Substitutions in a nanobody designed against a bacterial helix-turn-helix regulator

The starting design is a 124-residue nanobody (VHH) modelled against a bacterial helix-turn-helix transcriptional regulator, where it sits across helices and an adjoining loop and strand. All structures are predicted, and every effect on binding is a computational judgement of the modelled interface, with nothing measured.

Target sequence: MLFCVAMKPYSHPEPQDVTLPTVMQALSDPCRIEILRALMEEGELACGDIPLDISKATRSHHFAVLREAGLVLTRTEGTRCMTSVRTEEMEKRFPGLLDLVMREKAKKTGKKPAAKSL

Starting design: QVQLQESGGGLVQAGGSLRLSCTTSGFPVNNANLSWFRQAPGEEREFVGAIRLLFGTTDYADSVKGRFTISRDNAKNTFYLQMNSLKTEDTAVYYCAKGGFSTDVGDPSTFDYWGQGTQVTVSS

The predicted pose of the binder on its target:
């Protein structure tokens, strides 16, 4: 009856249905890398709160690409869209992928890595 | 929006056990570096242990290794410190803290968000 009025919730692929080429294509854009990095530092953010100098349409496209690649999960909270990285699921499916994304940034200067039990 | 709240502190005899809970909101508990710190009167906050964002790897201060265990429950958005074989020197206010990927889990100055603390007192 009211099918034509309903707003659909976001849909997210099952991790086993995501292919490596799809993920690599999602990561082939520096904006999407920056989105992932911000989410990994904050844990969860509203889609509009990530400081990107891009149009709203381009921003929405980037989040959709990341979502369809299984990298992020979007939920609604009131009038806001909240997004987080699907960290456990993606690490299980593609071990080491998210670490590579984060370490590509800048190398730490002057610090030595911890030697053990860190 | 990020909030952390400790609970489960109290008085316990040496050799006993206690489990602390850190209930979180504003972020998924599996999407953060999370640490426990403790502070005895007149001292600075001291690292107790952490569970890391990417692999859930845990790390502990030497003084608590083998006695304390950190875990998390994603469904309850809660992070735990199980304390066994308690000693009088474990007496302190215990704090949970949330950081991001780049946070140094052992350095309290790098954490953005803190709980209010819960008192643990170990009597002999």
């Amino acid at each position: 009856m009211l099918f034509c009025v309903a707003m659909k919730p976001y849909s997210h692929p099952e991790p086993q249905d995501v292919t490596l080429p799809t993920v690599m294509q999602a990561l082939s854009d520096p904006c999407r890398i920056e989105i992932l990095r911000a989410l990994m530092e904050e844990g969860e953010l509203a889609c509009g709160d990530i400081p990107l100098d891009i149009s709203k349409a381009t921003r929405s496209h980037h989040f959709a690409v990341l979502r369809e690649a299984g990298l992020v999960l979007t939920r609604t909270e009131g009038t806001r869209c909240m997004t987080s990285v699907r960290t456990e699921e993606m690490e299980k499916r593609f071990p080491g992928l998210l670490d590579l994304v984060m370490r590509e940034k800048a190398k730490k200067t002057g610090k030595k890595p911890a030697a053990k039990s860190l | 929006q990020v909030q952390l709240q400790e609970s489960g502190g109290g008085l316990v005899q040496a050799g006993g056990s206690l489990r602390l809970s850190c209930t979180t909101s504003g972020f998924p508990v599996n999407n953060a570096n999370l640490s426990w710190f403790r502070q005895a009167p007149g001292e600075e906050r001291e690292f107790v242990g952490a569970i890391r964002l990417l692999f859930g790897t845990t790390d502990y201060a030497d003084s608590v290794k083998g006695r304390f265990t950190i875990s998390r429950d994603n469904a309850k958005n809660t992070f735990y410190l199980q304390m066994n074989s308690l000693k009088t020197e474990d007496t302190a206010v215990y704090y949970c803290a949330k950081g991001g990927f780049s946070t140094d889990v052992g350095d309290p100055s790098t954490f953005d968000y803190w709980g209010q603390g819960t008192q643990v007192t170990v009597s002999s």

Numbering runs sequentially along each chain and follows no antibody scheme. In CDR1, binder F27 and P28 rest on target G43 and E44, while binder N31 hydrogen-bonds to target T87 and nearby backbone. Binder N30, with framework residues R72 and N74, engages target E88. In CDR2, binder L53 and L54 lie against target M40, the latter also reaching target L98 and D99. In CDR3, binder K98, F101 and S102 hydrogen-bond along the target stretch from M40 to E42. Each trial alters the incumbent, the best-ranked binder so far, and is compared with it.

Trial 1. S102G removes the side chain of a CDR3 serine that holds target E41 through both backbone and side-chain hydrogen bonds. The variant ranks far worse, and no reliable binding pose emerges. Loss of the hydroxyl that pairs with the glutamate, along with the flexibility of glycine, probably loosens this part of the loop.

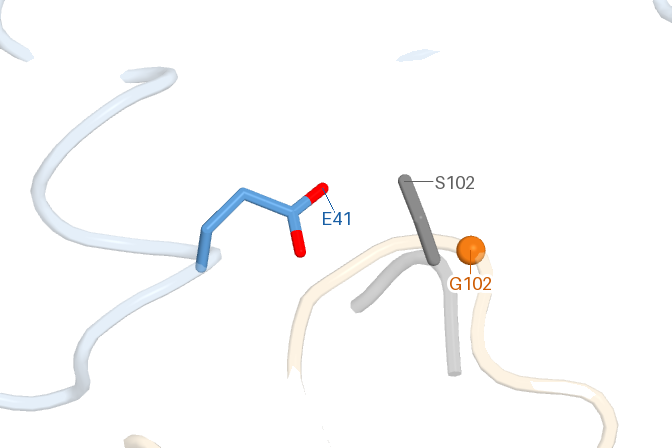
S102G laid onto the earlier design's pose, with the old side chain in gray, the new residue in orange and target E41 in blue. Here and below, any dashes link polar atoms that lie close in one sampled model; the discussion ignores those that don't recur across predictions.

Trial 2. N31Y replaces the CDR1 asparagine that lies against target G43 and hydrogen-bonds to target T87 and the backbone of target G43 and V85. The substitution is expected to reduce affinity sharply. The variant cannot be placed with confidence, plausibly because a bulky ring cannot reproduce the bonds that a compact amide makes so close to the target backbone.

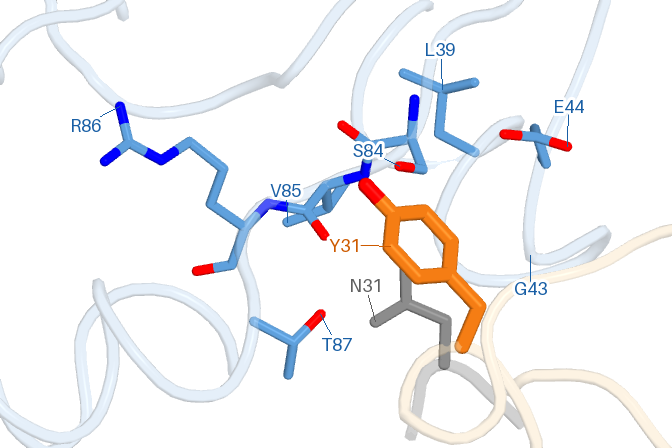
N31Y laid onto the earlier pose, with target residues including G43, V85 and T87.

Trial 3. F27K puts lysine in place of the CDR1 ring that covers target G43. This ranks far below the incumbent and leaves the pose uncertain. Glycine exposes a flat stretch of backbone, which likely suits an aromatic face better than a flexible, charged chain.

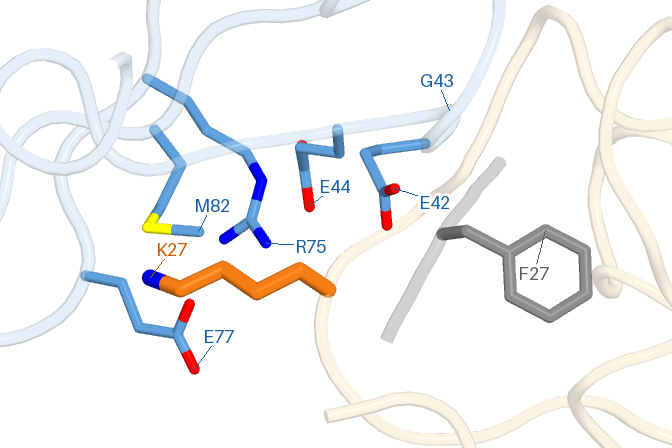
F27K laid onto the earlier pose, with target residues including E42, G43 and E44.

Trial 4. F101Y adds a hydroxyl to the CDR3 phenylalanine that rests against target M40 and M102 and makes backbone hydrogen bonds with target M40 and E41. The variant ranks better and becomes the incumbent. Tyrosine keeps the methionine packing and the bond to target E41, and adds a hydrogen bond to target D99, although the backbone bond to target M40 is absent from this model. The new polar contact may account for the gain in this particular background.

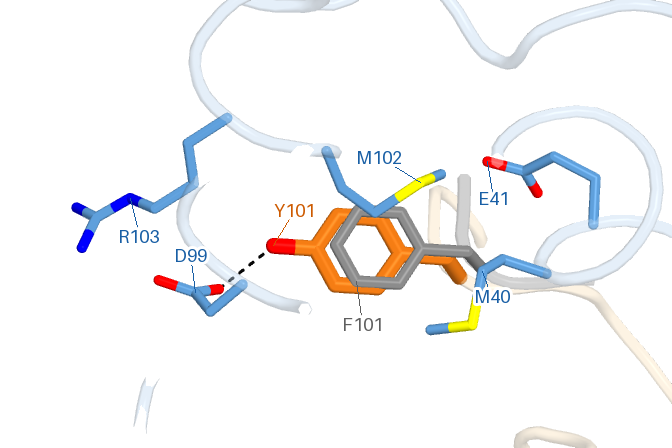
F101Y with target M40, E41, D99, M102 and R103.

Trial 5. F111N exchanges a CDR3 phenylalanine that has no persistent target contact for a small polar residue. Predicted affinity falls steeply, and the model settles on no dependable pose. Direct contacts do not explain this; the ring may support the CDR3 conformation from within the nanobody.

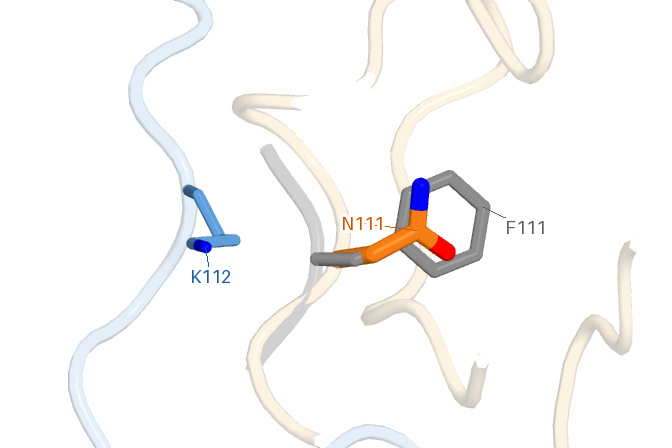
F111N laid onto the earlier pose, with target K112.

Trial 6. G100Y+D112V alters a CDR3 glycine that grazes target M40 and E41, and an aspartate that lies near the like charge of target E42. The pair ranks far worse and has no trustworthy pose. Tyrosine may crowd the loop's close approach to the target, outweighing any relief of repulsion, but the two effects cannot be separated.

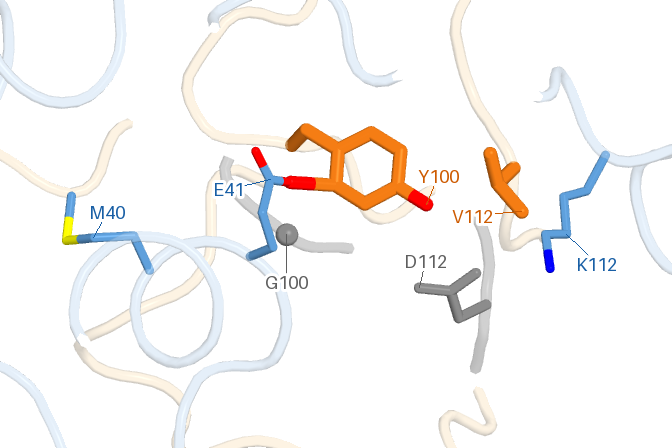
G100Y+D112V with target M40, E41 and K112.

Trial 7. G100H+S102H places histidines at that same glycine and at the serine bonded to target E41. A large reduction in affinity is expected, and the placement of the nanobody is unresolved. Added bulk at either site, or loss of the serine hydroxyl, could be responsible.

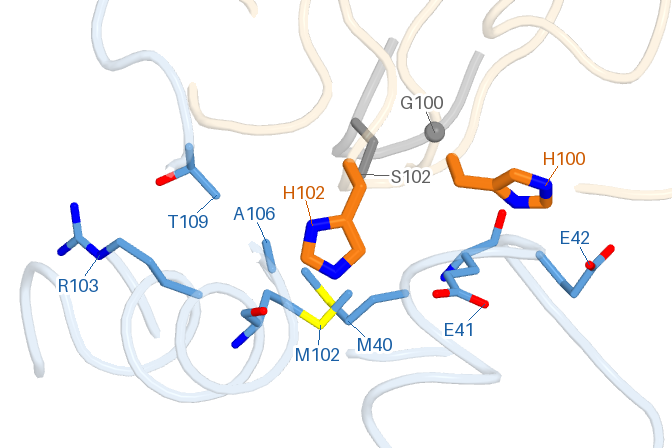
G100H+S102H with target residues including M40, E41, E42 and M102.

Trial 8. L53M changes a CDR2 leucine that, in the incumbent, leans on target T87. It ranks better and is carried forward with F101Y. The pose shifts, the new methionine meets target M40, and binder R72 loses its salt bridge to target E88. A longer, unbranched side chain may fit the hydrophobic patch well enough to offset that loss.

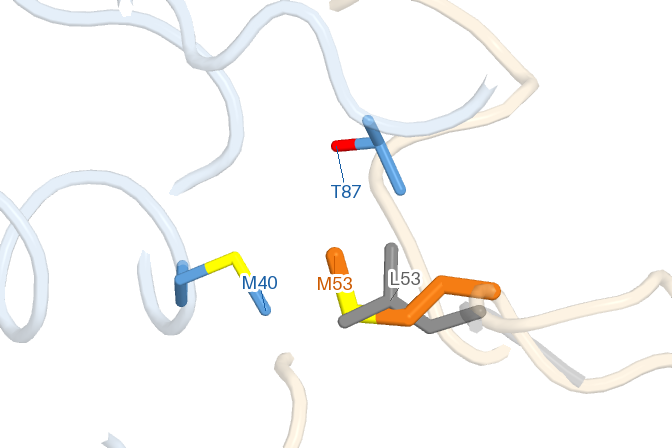
L53M with target M40 and T87.

Trial 9. A32Y+S102R enlarges both a CDR1 alanine with no lasting target contact and the CDR3 serine that bonds to target E41. The combination ranks far worse, with no reliable pose. Arginine could in principle pair with the glutamate, but it may be too long for the space that serine occupies. The tyrosine could equally be the cause.

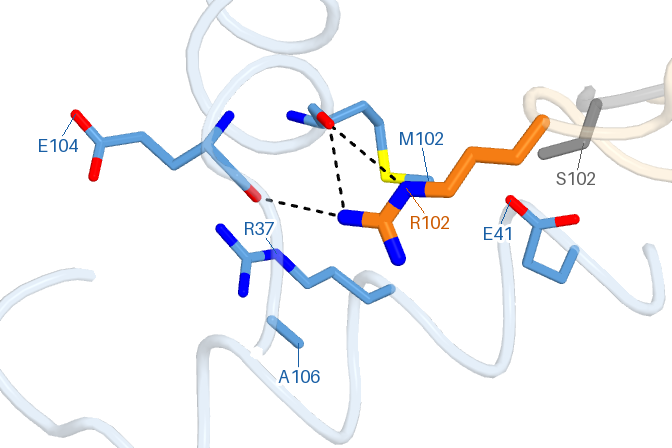
S102R with target R37, E41, M102, E104 and A106.

Trial 10. A32H changes only that alanine, which does not steadily touch the target. Affinity is expected to drop substantially. Histidine just brushes target E42 and G43, and binder L54 gains contact with target L98. However, binder F27 and N31 lose their packing against target G43, as does binder P28 against target S84. Bulk at position 32 appears to push neighbouring CDR1 residues out of place, which would also fit trial 9.

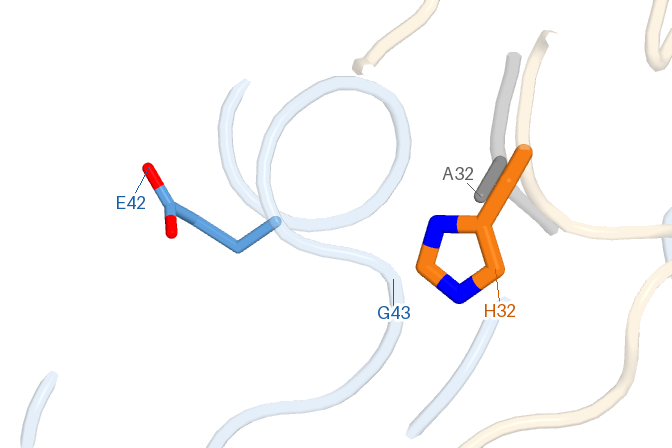
A32H with target E42 and G43.

Trial 11. Y101I replaces the CDR3 tyrosine, which now lies against target M40, D99 and M102, hydrogen-bonds to that aspartate, and makes backbone bonds with target M40 and E41. The result ranks far below the incumbent and cannot be positioned confidently. Hydrophobicity alone seems insufficient, since a short, branched side chain probably cannot span the methionines as a ring does.

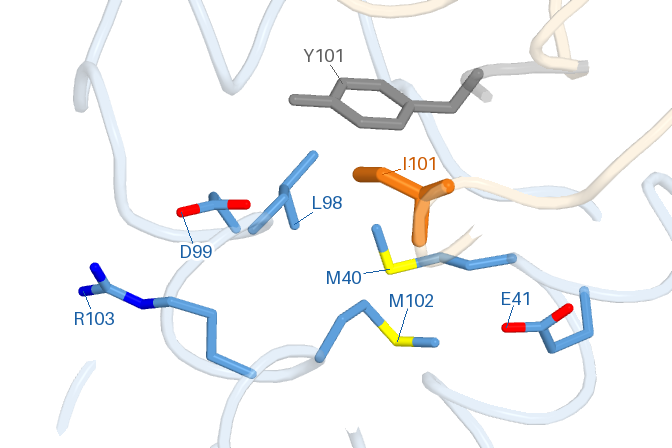
Y101I with target residues including M40, E41, D99 and M102.

Trial 12. T110Y introduces a ring at a CDR3 threonine that makes no consistent target contact. It ranks far worse. The tyrosine meets target P113 and the pose shifts, so that binder N30 loses its hydrogen bond to target E88 and binder D112 no longer lies near target E42. The new contact may draw the nanobody into a less favorable orientation, despite the separation of like charges.

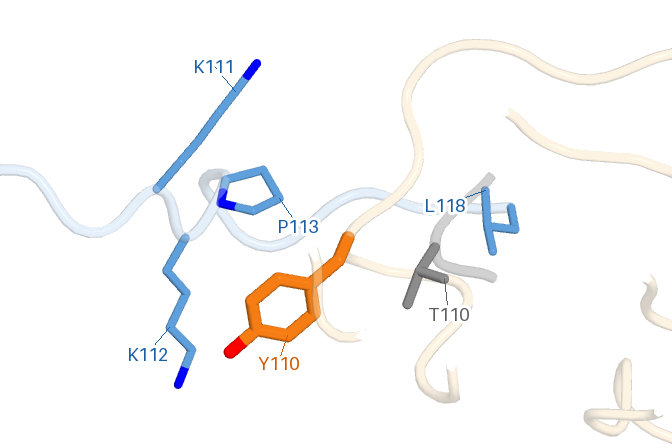
T110Y with target K111, K112, P113 and L118.

Trial 13. N30S shortens the CDR1 asparagine that hydrogen-bonds to target E88. The substitution is expected to enhance affinity and joins L53M and F101Y in the incumbent. Serine simply rests against target E88, while the salt bridge from binder R72 and the hydrogen bond from binder N74 return to that glutamate. Binder L54 also regains contact with target L98. The smaller residue likely leaves room for the framework to engage the carboxylate.

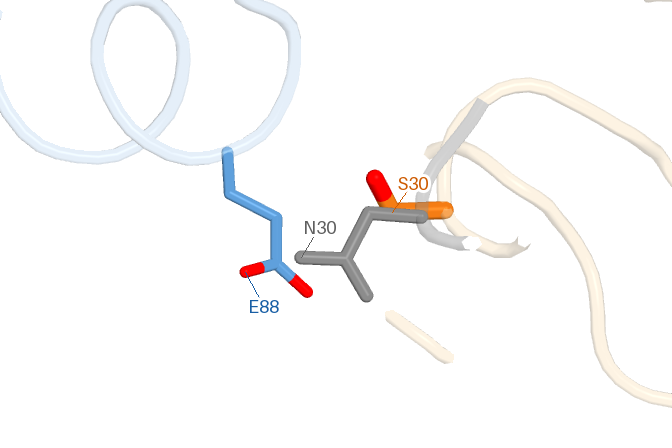
N30S with target E88.

Trial 14. F55G+D112K removes a CDR2 ring that lies against target E91 and reverses the charge of a CDR3 aspartate that has no stable target contact in the incumbent. The pair ranks better, and both substitutions are kept. Glycine only skims target E91, and lysine finds no regular partner, so the contacts do not explain the gain. Uncovering a glutamate or adding positive charge near an acidic surface could help, but neither substitution is tested alone.

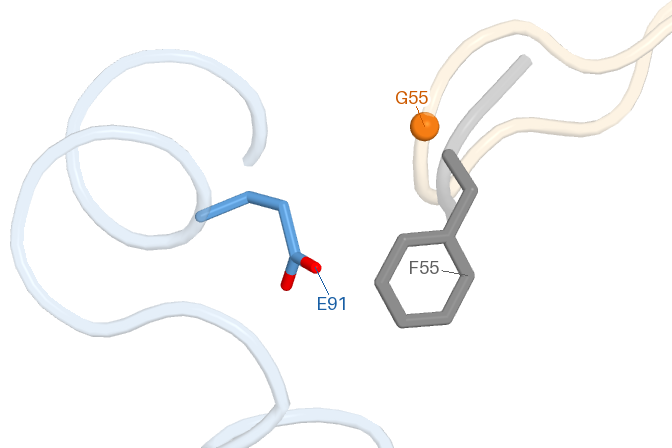
F55G with target E91.

Trial 15. Y101F removes the hydroxyl that bonds to target D99 from the ring lying on target M40 and M102. The ranking is essentially unchanged, and the incumbent keeps tyrosine. Phenylalanine preserves the methionine packing and the backbone bonds to target M40 and E41, and also touches target R103. Taken with trials 4 and 11, this suggests that the ring is the main requirement and that the value of the hydroxyl depends on the rest of the design.

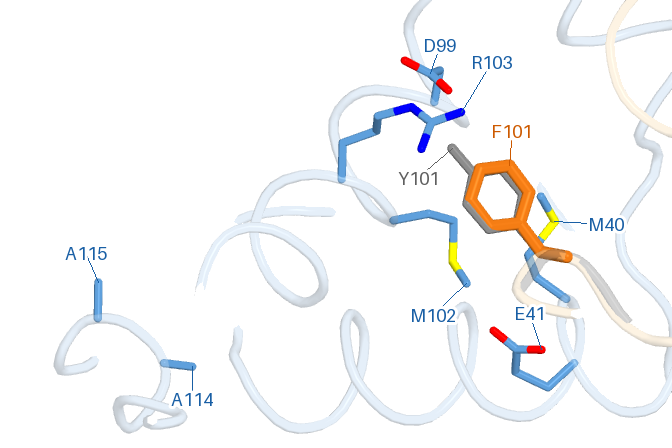
Y101F with target residues including M40, D99, M102 and R103.

Trial 16. D104N neutralizes a CDR3 aspartate with no sustained target contact. Predicted affinity stays about level, and the substitution is not retained. Asparagine likewise makes no steady contact, so this charge appears to matter little.

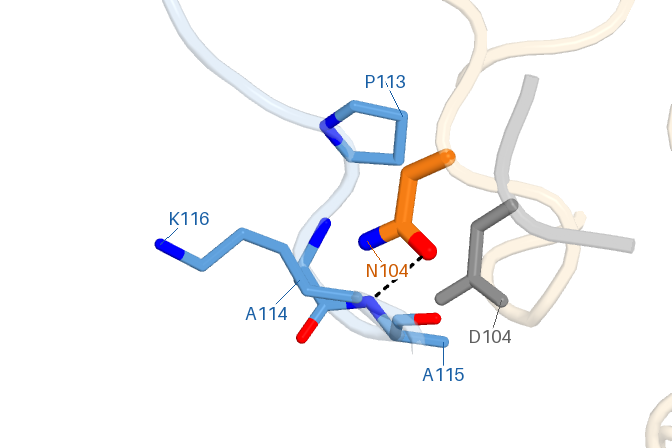
D104N with target P113, A114, A115 and K116.

The best design overall is the incumbent from trial 14, which carries N30S+L53M+F55G+F101Y+D112K. It ranks far better than the starting design, and its interface is predicted with confidence.

Final design: QVQLQESGGGLVQAGGSLRLSCTTSGFPVSNANLSWFRQAPGEEREFVGAIRMLGGTTDYADSVKGRFTISRDNAKNTFYLQMNSLKTEDTAVYYCAKGGYSTDVGDPSTFKYWGQGTQVTVSS

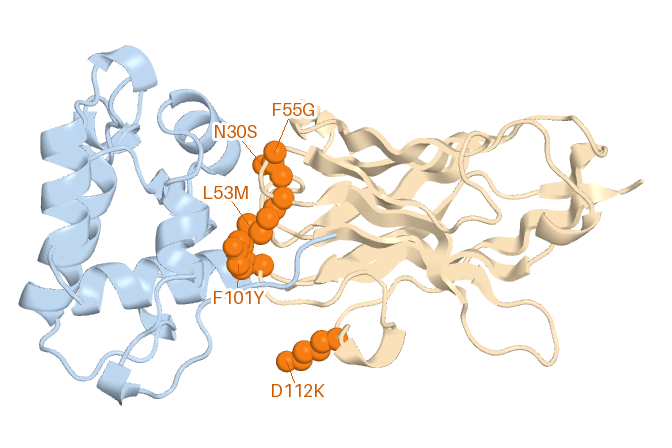
The whole final complex, with the target in pale blue, the binder in pale orange and the side chains that differ from the start as orange spheres.

Against this target, the predictions favor a binder that covers the patch around target M40, L98 and M102 with hydrophobic side chains. That means an aromatic ring at binder position 101, either tyrosine or phenylalanine, and methionine in preference to leucine at 53, beside binder L54. They also favor keeping the ring of binder F27 over target G43.

Around that patch, compact polar residues are preferred: binder N31 for target T87 and the nearby backbone, and binder S102 for target E41. Serine at binder position 30 appears to let binder R72 and N74 hold target E88. Binder K98 bonds to the backbone of target E42, although it is never varied. Glycine at binder position 55 and lysine at 112 are supported only as a pair.

The predictions disfavor bulk at binder positions 31 and 32, and possibly at 100, which is enlarged only alongside other substitutions. They also disfavor losing the ring at 27 or 101 or the serine at 102. A residue without target contacts is not necessarily free to change: binder A32, T110 and F111 are best left as they are, since every replacement tried ranks far worse.